# Editing a minibinder against a bacterial 4Fe-4S ferredoxin

Target, a bacterial 4Fe-4S ferredoxin sequence: MRTERIVLHFPKELADKPIIVNLVKKFDLDFNILKATITPDAEGVMVLEISGEDDNFLKGIEYLKDLGVSIQPLSKDVIWLEEKCVHCGYCVSYCPTKALYRNEKTLMVGFDSQKCTACGVCIEICPYNAMEMKIFV

Starting binder, 77 residues: GSKVMAIYAKLVKMAEAGNLDKKKADKLFDKLNDTDAQRIFWMLGEEAEKYKDDEKIAQLLLKQAQRALKYVARKNN

In silico complex, binder last:
């Protein structure tokens, strides 16, 4: 059993094919649409959260690729809104990769996005809403 | 065809009214086959782009698109 967030790029000729329905019917996968952008120019971009058994997940991905759907892992960014941060440091002890840290000289909080795995814990615990999740497509 | 367009129009009106009328929407979804559900999703997604200044309506359109896909995918199980 796995759950993955992926970005799908649909060519326009797939707009009338039951490709998403078939993820459920043929591969017993569940899904949630996190974001969808469908432009008049003929391409749909969708962020899906897909879950199911590992083998079925892999078969579903190959099914999508065989139809011409481009698939990429979701690029997720946690964004630090420095102007909302009061530098209390509460989040630092909860960051598993130390992407959030306290500067040893200034004692102010810093954020190294290169170390962030986008786990989202800091977003849940910050009482000042200084951390946000941005999902790139 | 014209059946899909009529269902699409009704789903858009529900979202524009600010409501997700689940019982009415489910009756409409009953009329969709697998291909129709994909078409409805695509059209609702395109419509949601027109409401970038009204995030609530855009989200209702996308939620209905997801519901249509899940409803049709499940009714043959």
């Amino acid at each position: 059993m796995r759950t993955e967030r992926i970005v799908l790029h649909f060519p326009k000729e797939l707009a009338d094919k039951p490709i998403i329905v078939n993820l459920v019917k043929k591969f017993d996968l569940d899904f949630n649409i996190l974001k969808a952008t469908i432009t008049p120019d003929a391409e749909g971009v969708m962020v899906l959260e897909i879950s199911g058994e590992d083998d079925n997940f892999l078969k579903g991905i190959e099914y999508l690729k065989d139809l011409g759907v481009s698939i990429q892992p979701l690029s997720k960014d946690v964004i630090w809104l420095e102007e909302k941060c009061v530098h209390c440091g509460y989040c630092v002890s909860y960051c598993p990769t130390k992407a959030l840290y306290r500067n040893e000289k200034t004692l102010m909080v810093g954020f190294d996005s290169q170390k962030c795995t986008a786990c989202g814990v800091c977003i849940e615990i910050c009482p000042y809403n200084a951390m946000e999740m941005k999902i790139f497509v | 065809g014209s059946k899909v367009m009529a269902i699409y129009a009704k789903l858009v009106k529900m979202a524009e009214a600010g409501n997700l009328d689940k019982k009415k929407a489910d009756k409409l979804f009953d009329k969709l086959n697998d291909t129709d559900a994909q078409r409805i999703f695509w059209m609702l997604g395109e419509e949601a782009e027109k409401y970038k200044d009204d995030e609530k309506i855009a989200q209702l359109l996308l939620k209905q698109a997801q519901r249509a896909l899940k409803y049709v995918a499940r009714k043959n199980n």

The site on the target comprised a loop and helix running from Asp16 to Lys25, a strand from Asp30 to Thr37, and neighbours including Phe10, Ile38 and Met46. The binder faced it with its third and fourth helices. All structures and effects on binding here are a model's predictions, plausible but never measured.

## Design 1: Gln38→Met, Arg39→Ile, Gln66→Ser

Binder Gln38 lay against target Asp16, Lys17 and Pro18, Arg39 formed a salt bridge with target Asp16, and Gln66 hydrogen-bonded to the target's Ile33 backbone. Together, the edits left predicted binding about level, and the start remained the running best. Met38 reached target Ile20, Ile39 made no lasting contact, and Ser66 kept the backbone bond. The Asp16 salt bridge seemed dispensable, although gains elsewhere could have masked its loss.

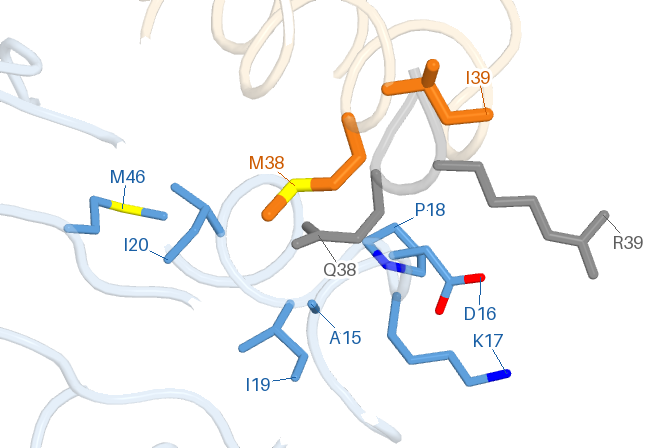
Gln38→Met and Arg39→Ile near target Asp16 to Ile20, with old side chains gray, new ones orange and target residues blue. Throughout, dashed lines are the polar contacts of just the one model drawn; the text counts only contacts that most of the models share.

## Design 2: Asp34→Tyr, Gln38→Tyr, Lys70→Ile

Binder Asp34 and Lys70 paired with target Lys25 and Asp30 respectively, while Gln38 rested on the target's Pro18 loop. This design was predicted to bind far more weakly. It could not be placed reliably on the target. Removing both charge pairs or adding bulky rings may have been responsible, but the edits could not be separated.

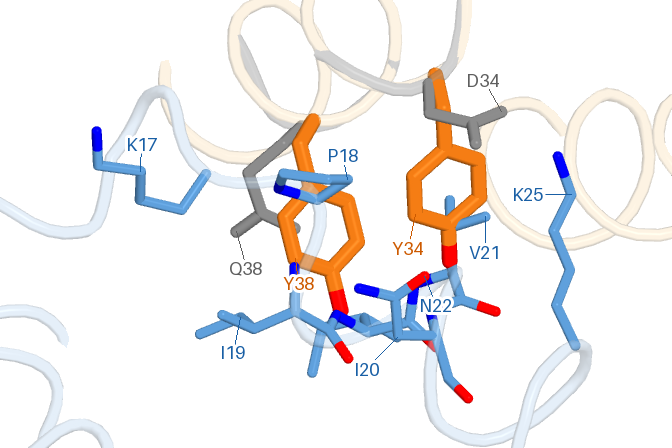
Gln38→Tyr and Asp34→Tyr near target Pro18, Val21 and Lys25, with the variant laid onto the earlier pose.

## Design 3: Gln66→Arg

The binder's Gln66 touched target Ile33 and hydrogen-bonded to its backbone. With arginine there, the prediction was for weaker binding. The binding position became uncertain; perhaps the long, charged side chain could not meet the strand as glutamine or serine had.

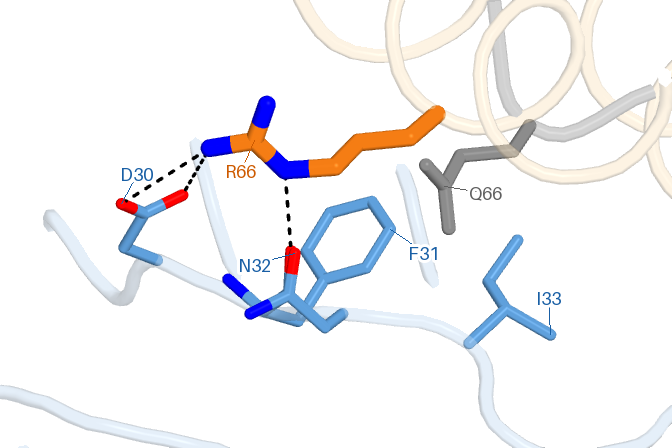
Gln66→Arg beside target Asp30 to Ile33.

## Design 4: Lys70→Asn

Besides pairing with target Asp30, binder Lys70 lay on target Phe31 and hydrogen-bonded to its backbone. The asparagine design was predicted to bind more weakly. No dependable pose emerged, but a short, neutral side chain probably could not reproduce lysine's combination of reach and charge.

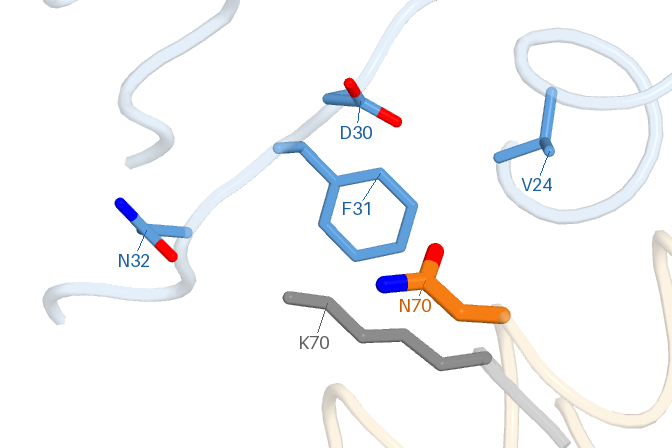
Lys70→Asn near target Asp30 and Phe31.

## Design 5: Trp42→Gln

Binder Trp42 spread across target Phe10, Ala15, Ile38 and Gly44. Replacing it made little difference to predicted binding, so tryptophan stayed. Gln42 still touched target Ala15 and Ile38, suggesting that the large ring contributed less than its footprint implied.

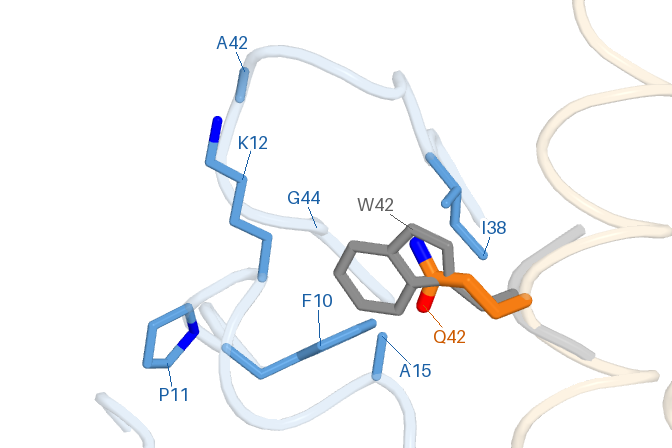
Trp42→Gln among target Phe10, Ala15, Ile38 and Gly44.

## Design 6: Glu49→Ser

Glu49 of the binder rested against target Thr37. The serine design was predicted to bind far more tightly and became the running best. Ser49 hydrogen-bonded to the backbone of target Ala36 and Ile38, while binder Asp53 gained a salt bridge with target Lys35. A small hydroxyl, able to both donate and accept hydrogen bonds, likely suited this close approach better than a long carboxylate.

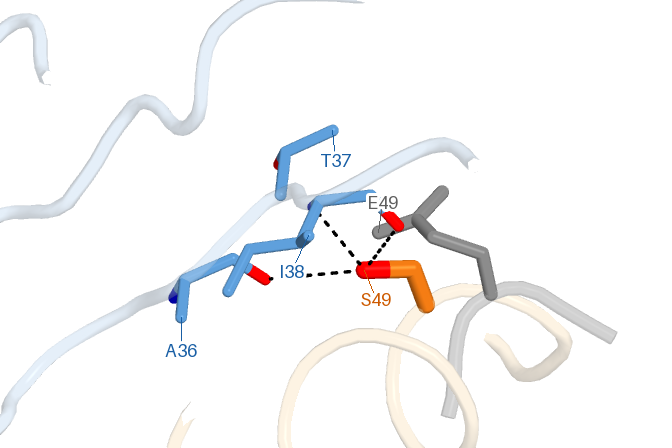
Glu49→Ser beside target Ala36, Thr37 and Ile38.

## Design 7: Leu62→Tyr

In the running best, binder Leu62 touched target Ala36. Tyrosine was predicted to bind far more weakly and was not kept. Tyr62 covered target Ile33, Lys35 and Ala36 and hydrogen-bonded to the Ala36 backbone, while binder Phe41 lost target Ile38. These contacts did not explain so large a drop.

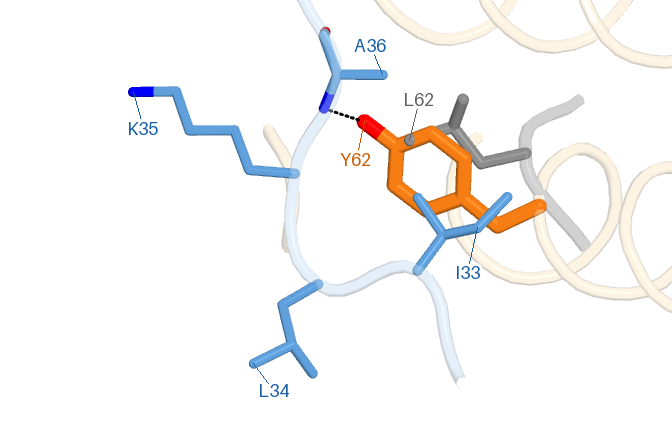
Leu62→Tyr against target Ile33 to Ala36.

## Design 8: Lys70→Arg, Ala73→Asp, Arg74→Ala

Binder Lys70 engaged target Asp30, Phe31 and Asn32, Ala73 sat on target Val21 and Val24, and Arg74 only grazed target Val24 and Asp30. Predicted binding became far weaker. The design had no trustworthy pose. Placing a carboxylate against valines is a plausible cause, though either accompanying edit could have contributed.

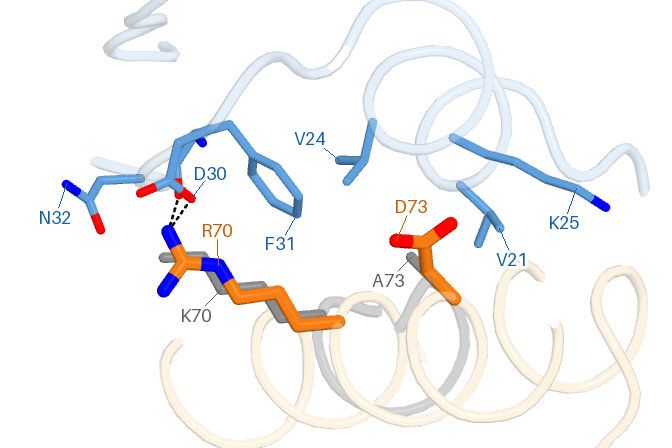
Lys70→Arg and Ala73→Asp near target Val21, Val24, Asp30 and Phe31.

## Design 9: Arg74→His

The binder's Arg74 had only glancing contact with target Val24 and Asp30. Histidine was predicted to bind about equally well, and the running best stood. His74 settled against target Val24, a peripheral contact that apparently added little.

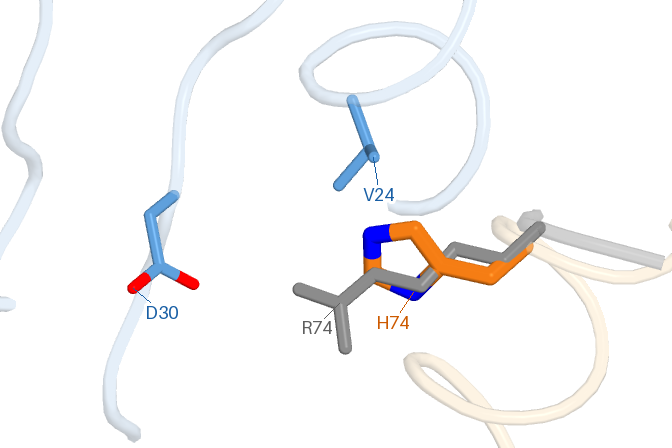
Arg74→His near target Val24 and Asp30.

## Design 10: Phe41→Leu

Binder Phe41 occupied a hydrophobic patch formed by target Ile20, Ile33, Ile38 and Met46. The edit brought no clear change in predicted binding and was dropped. Leu41 retained target Ile33 and Met46, and binder Trp42 picked up target Ala36 and Thr37. A smaller nonpolar side chain seemed sufficient, perhaps with its neighbour compensating.

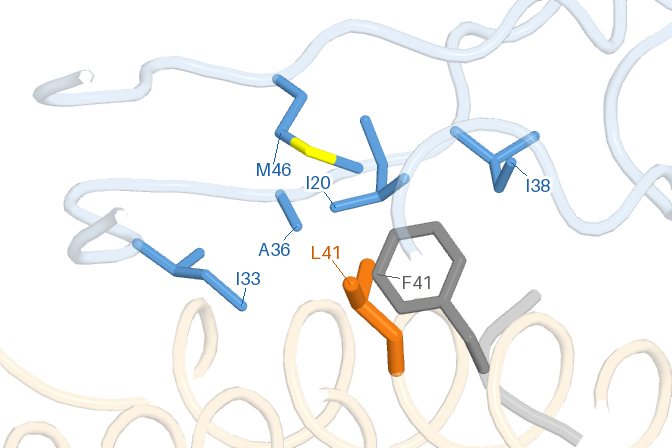
Phe41→Leu among target Ile20, Ile33, Ile38 and Met46.

## Design 11: Glu46→Arg

Glu46 on the binder leaned against target Ile38 and Pro40. Reversing its charge left predicted binding much the same, so glutamate remained. Arg46 touched target Ile38 alone. Neither residue had a charged partner on the target, which may explain the indifference.

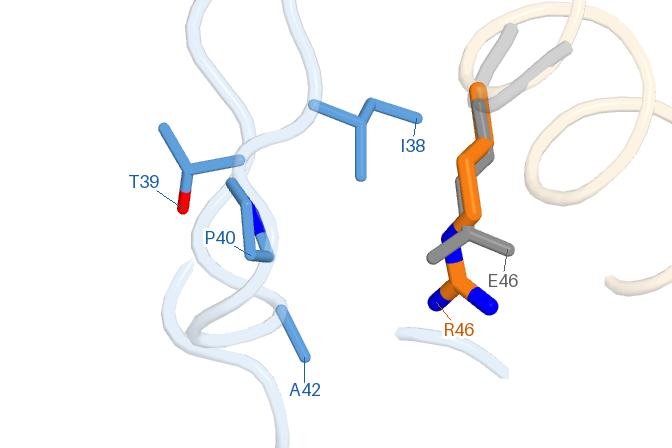
Glu46→Arg near target Ile38 and Pro40.

## Design 12: Asp34→Ile

Binder Asp34 touched target Pro18 and Val21 and formed a salt bridge with target Lys25. This design was predicted to bind far more weakly than the running best. Ile34 still contacted target Pro18 and Lys25 but could not pair with the lysine's charge. Nonpolar packing appeared to be a poor substitute for that bridge.

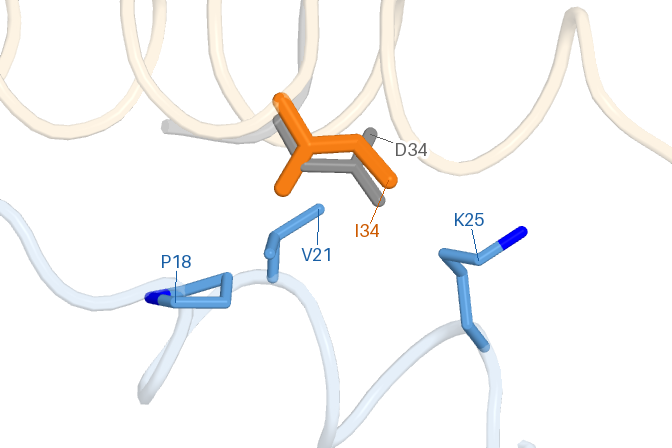
Asp34→Ile beside target Pro18, Val21 and Lys25.

## Design 13: Arg39→Lys

By now, binder Arg39 touched target Asp16 without a salt bridge. Predicted binding hardly moved with lysine, and the edit was not carried forward. Lys39 kept the same contact, as might be expected of another long, positive side chain.

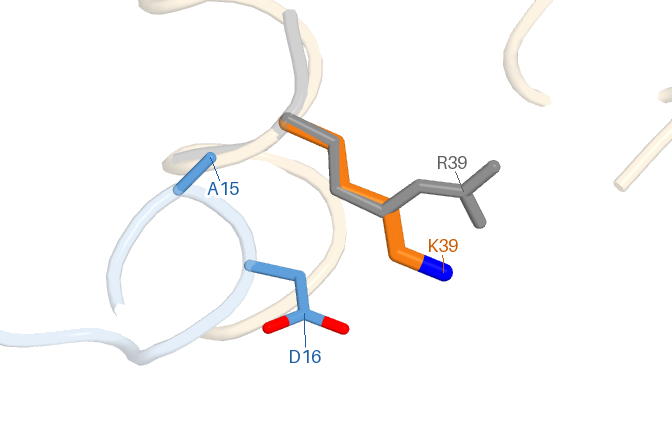
Arg39→Lys near target Ala15 and Asp16.

## Design 14: Gln38→Glu, Gly45→Leu, Leu62→Tyr

Binder Gln38 lay along target Asp16 to Pro18 and hydrogen-bonded to the Ile19 backbone. Gly45 scarcely reached target Ile38, and Leu62 touched target Ala36. The combination was predicted to bind more tightly and became the running best.

Glu38 hydrogen-bonded to the backbone of target Ile19, Ile20 and Val21. These residues begin a helix, where free backbone NH groups typically welcome a carboxylate. Leu45 filled space against target Ile33, Ala36, Ile38 and Met46. Tyr62 made the same contacts as in design 7, where it had fared badly alone. The gain therefore presumably depended on one or both companion edits, but none was isolated as the cause.

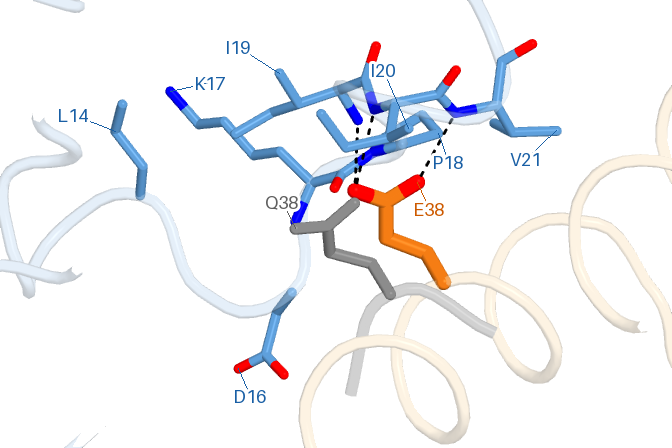
Gln38→Glu beside target Pro18, Ile19, Ile20 and Val21.

## Design 15: Glu46→Gly

Binder Glu46 still rested on target Ile38 and Pro40. Without its side chain, the design was predicted to bind about as tightly, and the running best was unchanged. Gly46 only brushed target Ile38. As with arginine, the result suggested that this position carried little of the interface.

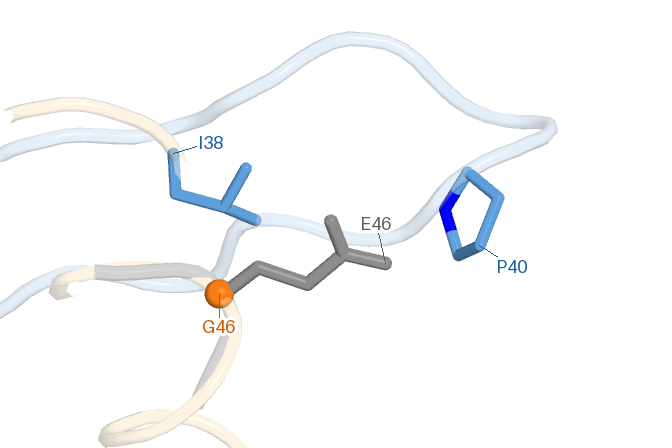
Glu46→Gly near target Ile38 and Pro40.

## Design 16: Gln66→His

The binder's Gln66 now touched target Phe31 and hydrogen-bonded to Asn32 and the Ile33 backbone. Far weaker binding was predicted for histidine. His66 bonded instead to target Asp30 and the Phe31 backbone, while binder Lys70 lost Phe31 and Arg74 lost a salt bridge with Asp30. The ring seemed to compete with its neighbours while abandoning the Ile33 bond that glutamine and serine had both made.

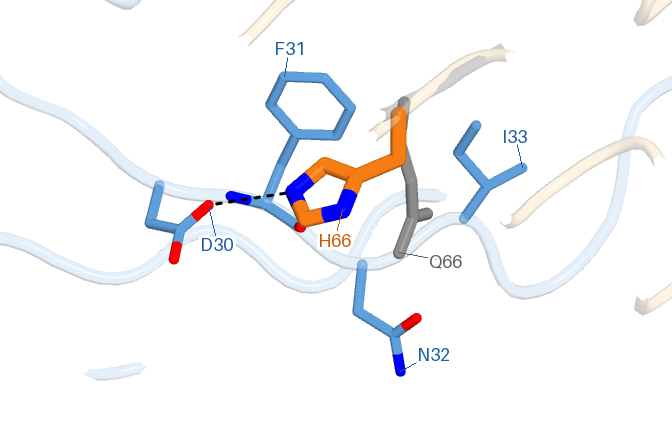
Gln66→His beside target Asp30 to Ile33.

## Design 17: Asp34→Gln, Tyr62→Phe, Ala73→Val

Binder Asp34 paired with target Lys25, Tyr62 hydrogen-bonded to the target's Ala36 backbone, and Ala73 touched target Val24 and Lys25. The resulting design was predicted to bind far more weakly. The binder shifted: Gln34 lost the salt bridge, Phe62 lost the backbone bond, and Val73 met target Val24 and Phe31. The missing bridge echoed design 12, although any of these edits could have mattered.

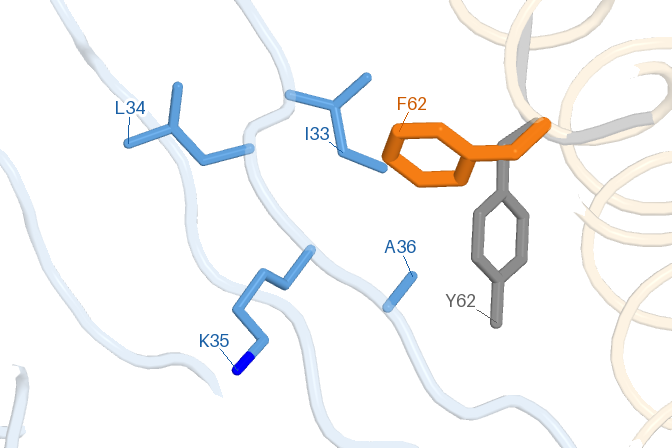
Tyr62→Phe near target Ile33 to Ala36, with the old binder laid onto the new pose.

## The overall best

Design 14 was the best overall, carrying Gln38→Glu, Gly45→Leu, Glu49→Ser and Leu62→Tyr. It was predicted to bind far more tightly than the start, with a confidently modelled interface.

Final sequence: GSKVMAIYAKLVKMAEAGNLDKKKADKLFDKLNDTDAERIFWMLLEEASKYKDDEKIAQLLYKQAQRALKYVARKNN

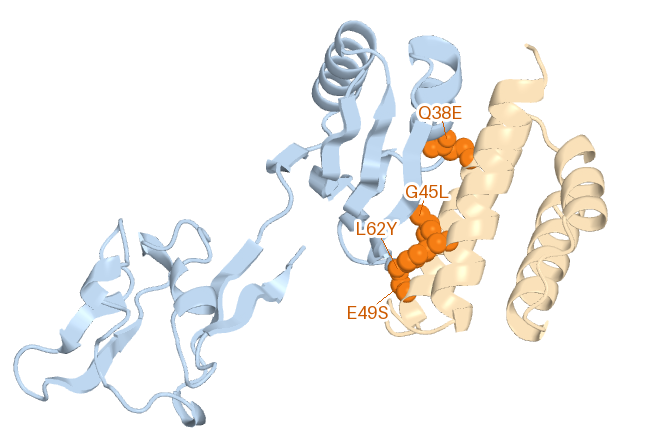
The final complex, with the target pale blue, the binder pale orange and side chains that differ from the start as orange spheres.

## What this target wants from a binder

The predictions favored polar side chains matched to the target's exposed backbone. The clearest case was a small hydroxyl at binder position 49, facing target Ala36 and Ile38. They also favored Gln66 on the strand at target Ile33, an acid at 34 opposite target Lys25, and lysine at 70 opposite target Asp30.

Glu38 at the start of the target helix, Leu45 in the hydrophobic patch and Tyr62 on the strand were favored as a set. Leucine could stand in for binder Phe41, and positions 39, 42, 46 and 74 tolerated substitution in the designs where they were tested for little predicted cost.

The predictions argued against removing the charge at 34, asparagine at 70, arginine or histidine at 66, and introducing Tyr62 alone. Keeping alanine at 73 looked prudent, though its replacements only came with other edits. Extra contacts by themselves were no guarantee of tighter predicted binding.